User: The target is DUF4303 domain-containing protein.

Target sequence: MAERLRPEVLAAANINPNTRLATDYLNHFNNVVMMLELVPDMPDCAEDVVGWTPLAYDDYFRGSHFRERDLAIYAWEQADPAIRSDFDAAVTHLDCAMAEAIDLVSRFDGSDPVAAERLRGLVDDRLKPLIATASGIINGPPSVHAAFFDSSESEAQAAVDELFP

Starting minibinder: MRRITISELREILPPDQYAFFLEMAERFKAAGPNEGPRRIFARYAEAAVKPRLGPEVEVLIMERS

Predicted structure:
Amino acid sequence: MAERLRPEVLAAANINPNTRLATDYLNHFNNVVMMLELVPDMPDCAEDVVGWTPLAYDDYFRGSHFRERDLAIYAWEQADPAIRSDFDAAVTHLDCAMAEAIDLVSRFDGSDPVAAERLRGLVDDRLKPLIATASGIINGPPSVHAAFFDSSESEAQAAVDELFP
Amino acid sequence: MRRITISELREILPPDQYAFFLEMAERFKAAGPNEGPRRIFARYAEAAVKPRLGPEVEVLIMERS
């Protein structure tokens, strides 16, 4: 029903009324990234992170105790296909970076400062920026990002140059 | 500035997210007084509550009074 997609209904469920996406999905990544950041100081966190696996947006909510999980899935089904395409691409990058970080942690023996430094780099320079990109898609205007993916790079660059003289 | 205890997260966060932060807080008790892990926890807990409280709300996560 269109009444379930009213902006105030979506906002009350922490679903962005414009993109119809919920940042709650990003907790699938944020929780593990927090534990990855803790591993150098709290090595027991490594045992928790190696169990992480990719989850699609709808599967995340379907398996959650989020009260409005059915609404989150429905709103996502009704989201603009261009926004969903941009979001899926960002999630693909996140999944790859997560797999790399988890592989590193699975081989990490706490005494190796080189591995600890590589882990900090993956967290600070890859994972956090990728989560910020995904969050920006959920919360921000989609048109500039979609233009980069739907048009040639020269056309996308010209559009950006006009917006930022 | 809004000061939020870990137990108050239950009223702000979804159940799964509250359970996650509660479990992490218990690990910090077992690990002892280390400022690094506590500062990391605070940053993630603050980021988790801001979407529900609004972007202009400054938050401080407190373990307990």
């Amino acid at each position: 029903m269109a009444e379930r997609l009213r902006p105030e209904v979506l906002a009350a469920a922490n679903i962005n009324p414009n993109t119809r996406l919920a940042t709650d999905y990003l907790n699938h990544f944020n929780n593990v990234v927090m534990m990855l950041e803790l591993v150098p100081d709290m090595p027991d966190c490594a045992e928790d992170v190696v169990g992480w696996t990719p989850l699609a947006y709808d599967d995340y909510f379907r398996g959650s105790h989020f009260r409005e999980r059915d609404l989150a899935i429905y709103a996502w089904e009704q989201a603009d296909p261009a926004i969903r395409s941009d979001f899926d691409a960002a999630v693909t990058h996140l999944d790859c970076a997560m797999a790399e970080a988890i592989d590193l942690v699975s081989r990490f023996d706490g005494s190796d400062p080189v591995a600890a430094e590589r882990l900090r780099g993956l967290v600070d320079d890859r994972l956090k920026p990728l989560i910020a990109t995904a969050s920006g898609i959920i919360n921000g205007p989609p048109s500039v990002h979609a233009a980069f993916f739907d048009s040639s790079e020269s056309e996308a660059q010209a559009a950006v140059d006009e917006l930022f003289p | 500035m809004r000061r939020i205890t870990i137990s108050e997260l239950r009223e702000i966060l979804p159940p799964d997210q509250y359970a996650f932060f509660l479990e992490m807080a218990e690990r910090f008790k077992a690990a002892g007084p280390n400022e690094g892990p506590r500062r990391i926890f605070a940053r993630y807990a603050e980021a988790a509550v801001k979407p529900r409280l609004g972007p202009e709300v400054e938050v401080l996560i407190m373990e307990r009074s």

Reply: Every structure and every effect on binding here is computed by a prediction model rather than measured.

User: Which direction does predicted binding move with the binder mutations A31F and R52L?

Reply: Sharply downward. Binder Ala31 only grazes target Met42, while binder Arg52 rests on target Asn14 and forms a salt bridge with Asp24. Leucine cannot keep that charge pair, but the mutant cannot be placed reliably, and neither mutation can be blamed alone.

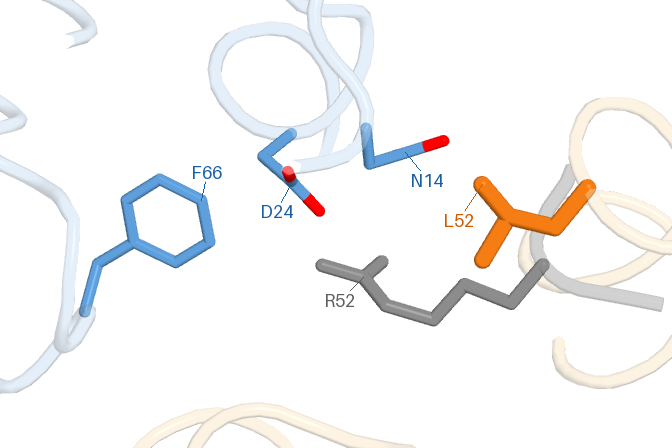
R52L laid onto the earlier pose, with the old side chain gray, the new one orange, and target Asn14, Asp24 and Phe66 blue. Dashes in these pictures mark polar contacts in a single prediction; the description keeps to bonds found in a majority of the models.

User: Judge the F28V design: does predicted binding drop?

Reply: Yes, it drops steeply. Binder Phe28 lies against target Leu38 and Met42, and with valine no dependable binding position emerges. The starting design may need the larger side chain to cover this hydrophobic patch.

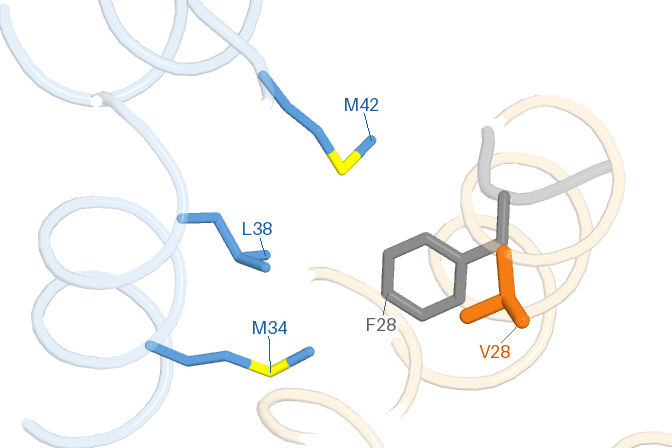
F28V laid onto the earlier pose, beside target Met34, Leu38 and Met42.

User: Do I40N and R52H cost us anything in predicted binding?

Reply: Yes, much is lost. Binder Ile40 sits against target Glu37 and Leu38; asparagine keeps the Leu38 contact and hydrogen-bonds to Glu37. Binder His52 retains target Asn14 but lacks the Asp24 salt bridge. Either the missing bridge or a polar group beside leucine could be responsible.

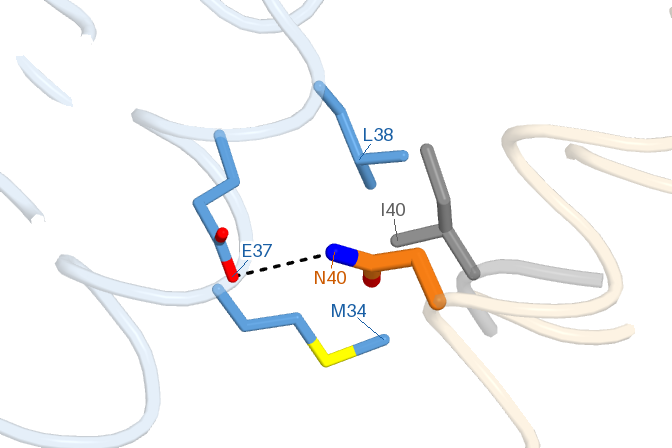
I40N with target Met34, Glu37 and Leu38.

User: Would Y44I make a stronger or a weaker candidate?

Reply: Far weaker, the model predicts. Tyr44, in the binder's third helix, presses against target Val33 and Met34 and hydrogen-bonds to Glu37. Isoleucine has neither ring nor hydroxyl, which may be why this design finds no convincing placement.

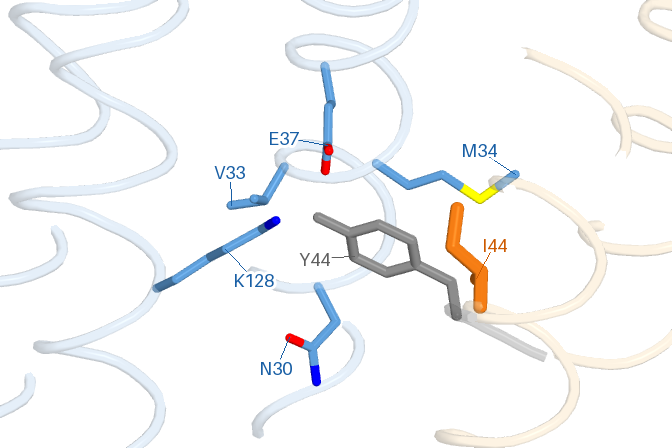
Y44I laid onto the earlier pose, near target Asn30, Val33, Met34, Glu37 and Lys128.

User: Which way does computed binding move with E46I and P51Q?

Reply: Upward, and both carry forward. Binder Glu46 has no stable partner, whereas Ile46 meets target Ser152 and Glu155, perhaps helped by removing a negative charge. Binder Pro51 skims target Asn14 and Thr23; Gln51 hydrogen-bonds to the Thr23 backbone and to Asn27. The binder also shifts, bringing its Arg3, Arg38 and Arg39 to target Glu162, Phe164 and Gln157, respectively. The credit belongs to the pair.

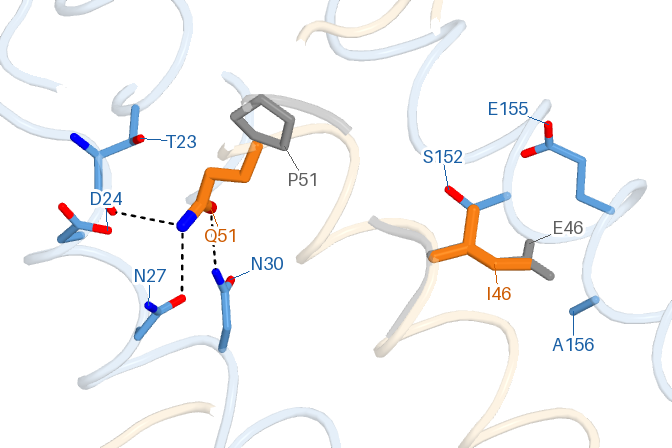
E46I and P51Q near target Thr23, Asn27, Ser152 and Glu155, with the old binder laid onto the new pose.

User: Judge F21L: is binding expected to drop?

Reply: Yes, it drops. Phe21, in the binder's second helix, touches target Met34, while leucine holds no lasting contact. Aromatic rings pair well with methionine, and leucine probably falls short of it.

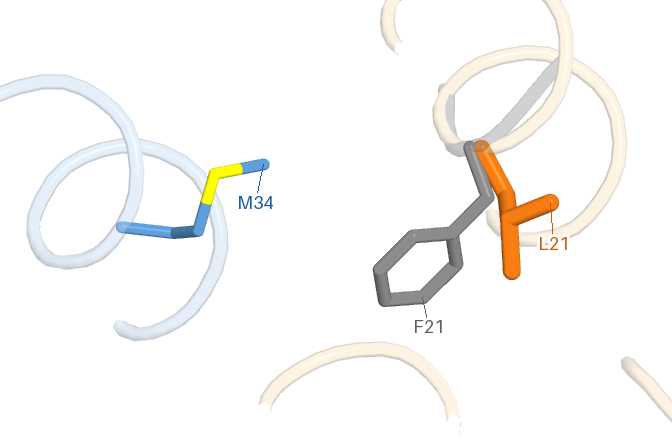
F21L with target Met34.

User: Do R38F and I61Y cost any modelled binding?

Reply: Yes, binding is lost. Binder Arg38 contacts target Phe164, and phenylalanine adds Val160 and Leu163. However, binder Tyr61 loses isoleucine's light touch on target Ala159 and Leu163, and binder Ala47 and Glu63 lose contacts too. Those losses may outweigh the added packing, though neither mutation is isolated.

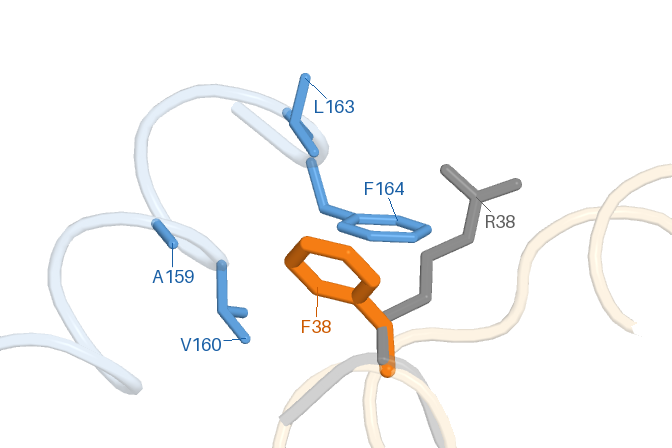
R38F with target Ala159, Val160, Leu163 and Phe164.

User: Would A25Y be a stronger or a weaker candidate?

Reply: Much weaker, by prediction. Neither alanine nor tyrosine at this second-helix position steadily contacts the target. Yet the binder moves, and its Gln17, Met24 and Phe28 lose contacts with target Asn31, Met34 and Leu38, respectively. The added bulk may not fit these surroundings.

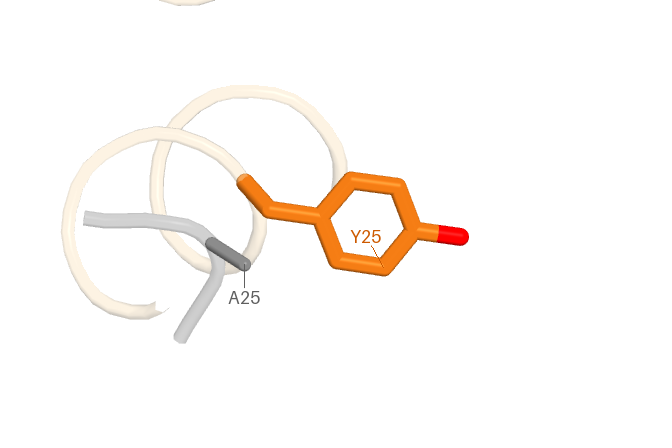
A25Y, with the old binder laid onto the new pose and no target residue close enough to draw.

User: Where does predicted binding go with R52M?

Reply: Nowhere; it stays about flat, and Arg52 is kept. Methionine preserves the contact with target Asn14 but gives up the Asp24 salt bridge, suggesting that this charge pair is dispensable in the best design so far.

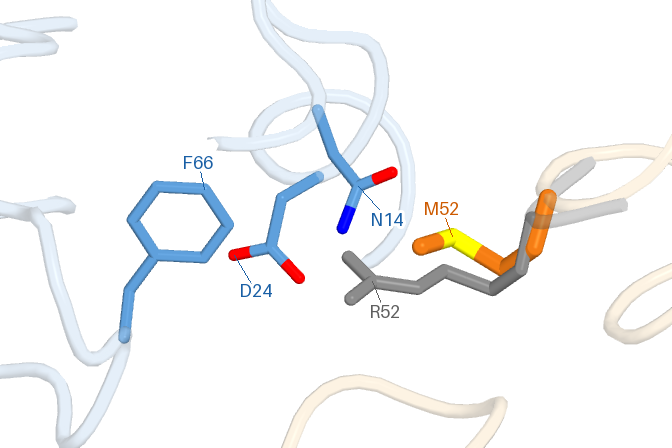
R52M with target Asn14, Asp24 and Phe66.

User: Judge F28V on the best design so far: does computed binding drop?

Reply: No, it climbs, and the mutation is kept. Binder Phe28 covers target Met34, Leu38 and Met42; valine retains only Met42, which binder Ala31 now also meets. These contacts hardly explain the gain. Possibly the broader interface that came with Ile46 and Gln51 makes the ring unnecessary.

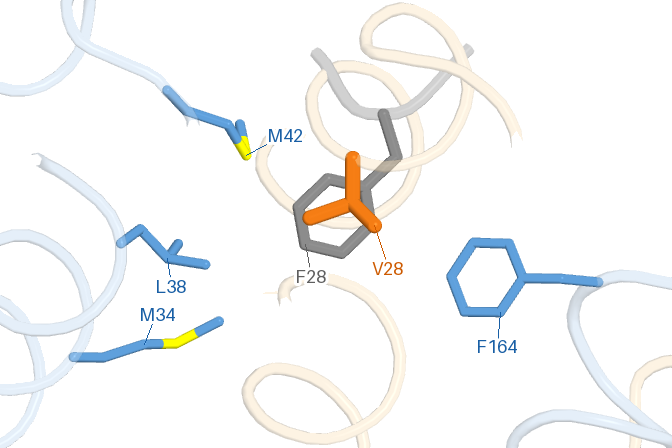
F28V with target Met34, Leu38, Met42 and Phe164.

User: Does Y44L cost anything in predicted binding?

Reply: Yes, a great deal. Binder Tyr44 now nestles among target Val33, Met34, Glu37 and Phe149, hydrogen-bonding to Glu37. Leucine leaves the binder without a trustworthy placement, so hydrophobicity alone seems insufficient.

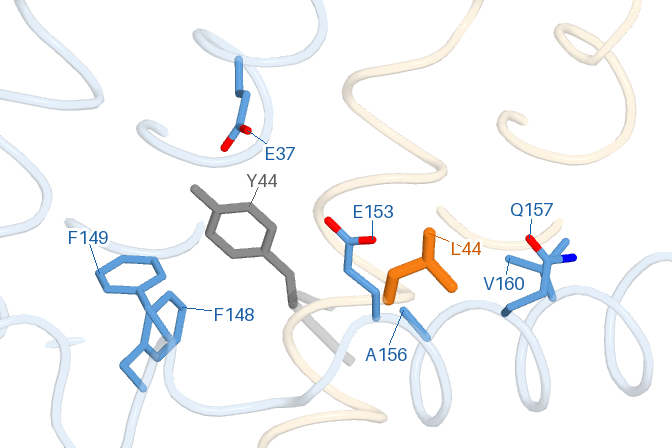
Y44L laid onto the earlier pose, with target residues including Glu37, Phe148 and Phe149.

User: With Val28 in the binder, would A25Y be stronger or weaker?

Reply: Stronger, the prediction suggests, making this the best design so far. Where alanine has no steady partner, binder Tyr25 lies against target Leu163 and Phe164 and hydrogen-bonds to the Leu163 backbone. The backbones of binder Val59 and Glu63 also gain hydrogen bonds to target Glu155 and Glu162. Only F28V separates this from the earlier A25Y design, so the smaller neighbour plausibly makes room for tyrosine.

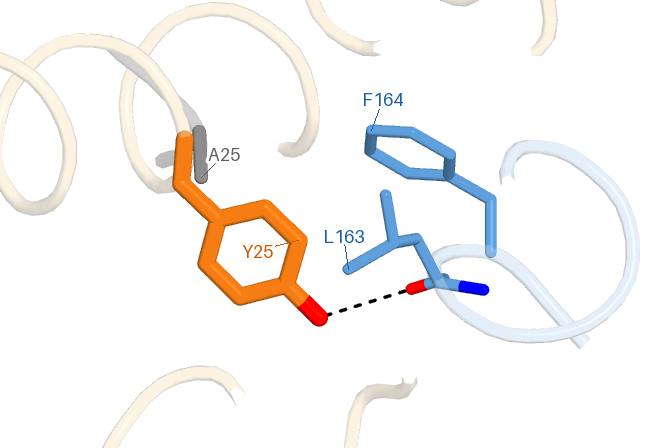
A25Y with target Leu163 and Phe164.

User: Which direction does modelled binding take with R43V?

Reply: It stays roughly level, so Arg43 remains. This binder arginine forms a salt bridge with target Glu37, while valine merely brushes Phe148 and Ala156. The bridge apparently adds little.

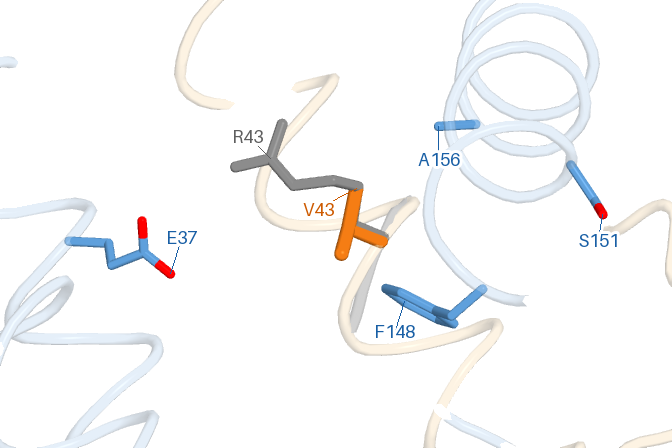
R43V with target Glu37, Phe148, Ser151 and Ala156.

User: Judge I46V with L60M: does predicted binding fall?

Reply: No, it holds about steady, and neither is adopted. Binder Val46 keeps target Glu155 and adds Ser152. On the binder's second strand, Met60 keeps target Ala158 and Glu162 and adds Ala159. Both mutations preserve hydrophobic character, which may be enough here.

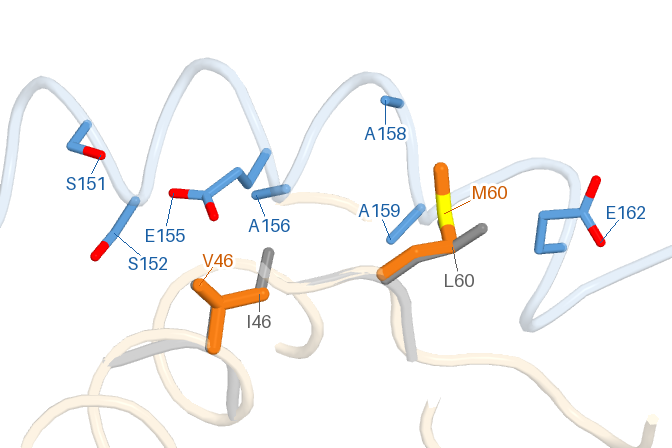
I46V and L60M with target Ser152, Glu155, Ala158, Ala159 and Glu162.

User: Do Y44W and A48Q cost us any binding?

Reply: No real cost or gain is predicted, and neither carries forward. Binder Trp44 keeps target Met34 and hydrogen-bonds to Asn31 instead of Glu37. Binder position 48 trades a faint touch on target Phe148 for faint ones on Asn27 and Asn30. Another large aromatic ring seems acceptable at 44, although Gln48 could be compensating.

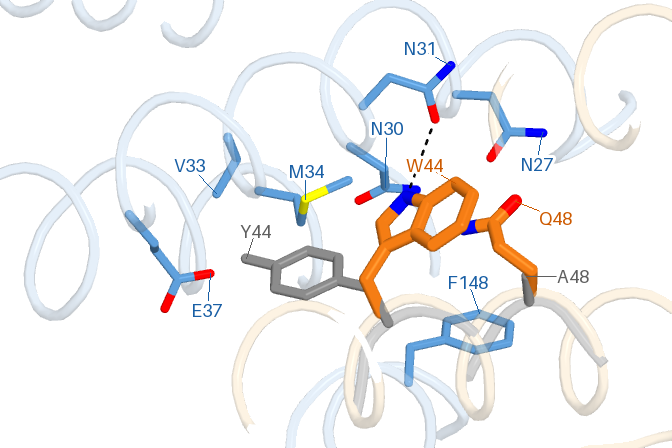
Y44W and A48Q with target Asn27, Asn30, Asn31, Met34, Glu37 and Phe148.

User: Would Y25V give a stronger or a weaker candidate?

Reply: A far weaker one, according to the model. Valine cannot reproduce tyrosine's hydrogen bond to the target Leu163 backbone, and probably lacks the reach to cover Leu163 and Phe164. The design has no reliable bound arrangement.

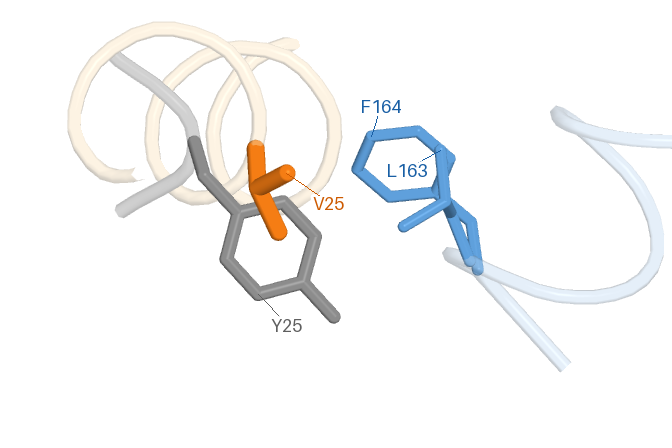
Y25V laid onto the earlier pose, beside target Leu163 and Phe164.

User: Which way does expected binding move with A47I?

Reply: Essentially nowhere, so alanine stays. Binder Ala47 touches target Phe148, while isoleucine meets Phe149 instead. Exchanging one aromatic partner for another looks like an even trade, despite added contacts elsewhere.

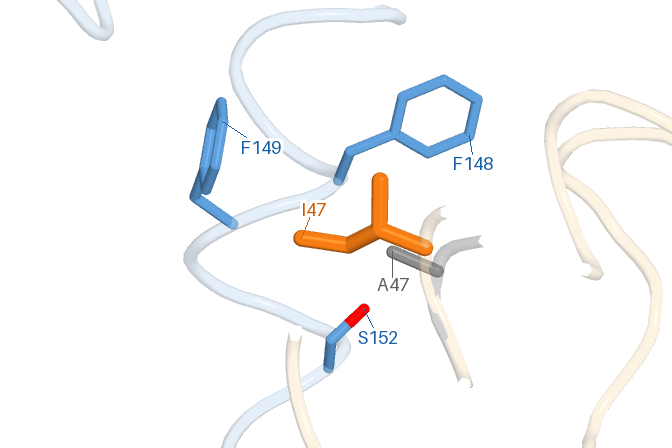
A47I with target Phe148, Phe149 and Ser152.

User: Judge P15N with D16Q: does computed binding drop?

Reply: No, it is about unchanged, and neither is kept. Binder Pro15 and Asp16 both lean on target His65, with Asp16 hydrogen-bonding to its backbone and side chain. Binder Asn15 loses contact, and Gln16 only grazes target Ser64 and His65, so this edge seems to contribute little.

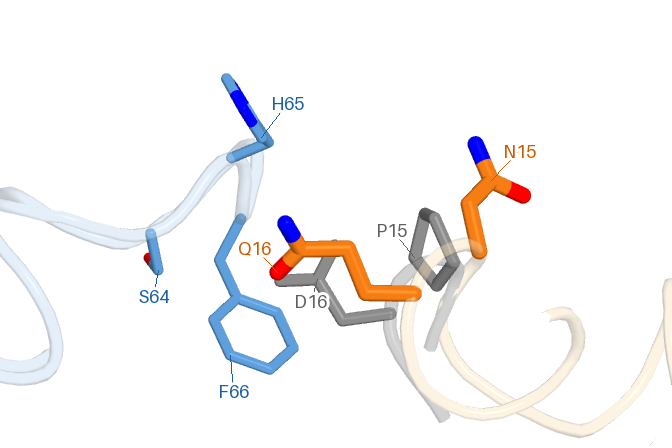
P15N and D16Q with target Ser64, His65 and Phe66.

User: Does Y44V cost us any predicted binding?

Reply: Yes, the loss is large. Valine keeps target Met34 but gives up Val33, Phe149 and the Glu37 hydrogen bond. Distant contacts go too, including binder Pro14 with target Phe66. A short side chain here seems to unsettle the wider interface.

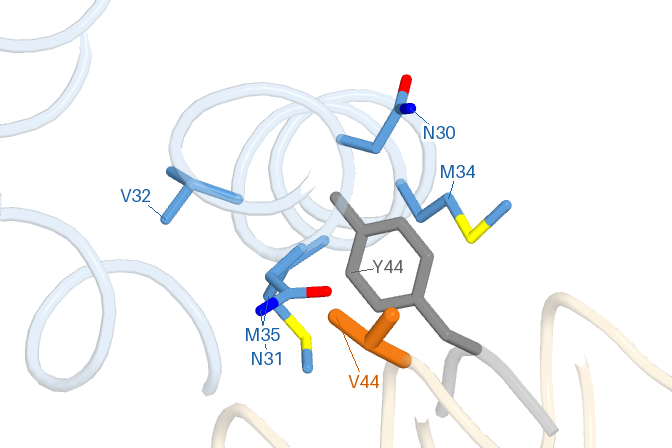
Y44V near target Asn31, Met34 and Met35, with the old binder laid onto the new pose.

User: Which design is best overall?

Reply: The one carrying A25Y, F28V, E46I and P51Q. It is predicted to bind far better than the start, with a confidently modelled interface.

Its sequence: MRRITISELREILPPDQYAFFLEMYERVKAAGPNEGPRRIFARYAIAAVKQRLGPEVEVLIMERS

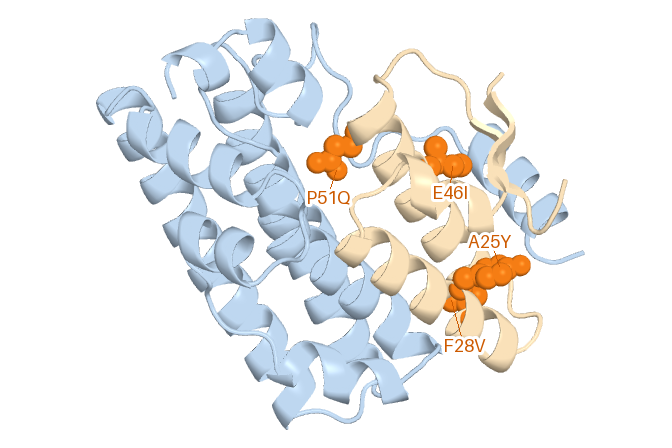
The whole final complex, with the target pale blue, the binder pale orange, and side chains that differ from the start as orange spheres.

User: What does this target want from a binder?

Reply: The predictions favor aromatic side chains against target Met34: phenylalanine over leucine at binder position 21, and above all tyrosine at 44. Tryptophan at 44 is tolerated alongside A48Q, but isoleucine, leucine and valine are to be avoided there.

They also favor binder Ile46 and Gln51 together, offering a hydrophobic side chain near target Glu155 and a hydrogen-bonding one at target Thr23. With that pair present, the smaller valine is preferred at binder position 28, and then tyrosine at 25 to reach target Leu163 and Phe164. Context matters: Val28 without the pair and Tyr25 beside Phe28 both fare badly, as does replacing Tyr25 with valine.

Binder positions 15, 16, 43, 47, 52 and 60 accept some substitutions in the improved designs without a predicted gain, so a visible salt bridge or hydrogen bond does not by itself mark a residue as essential.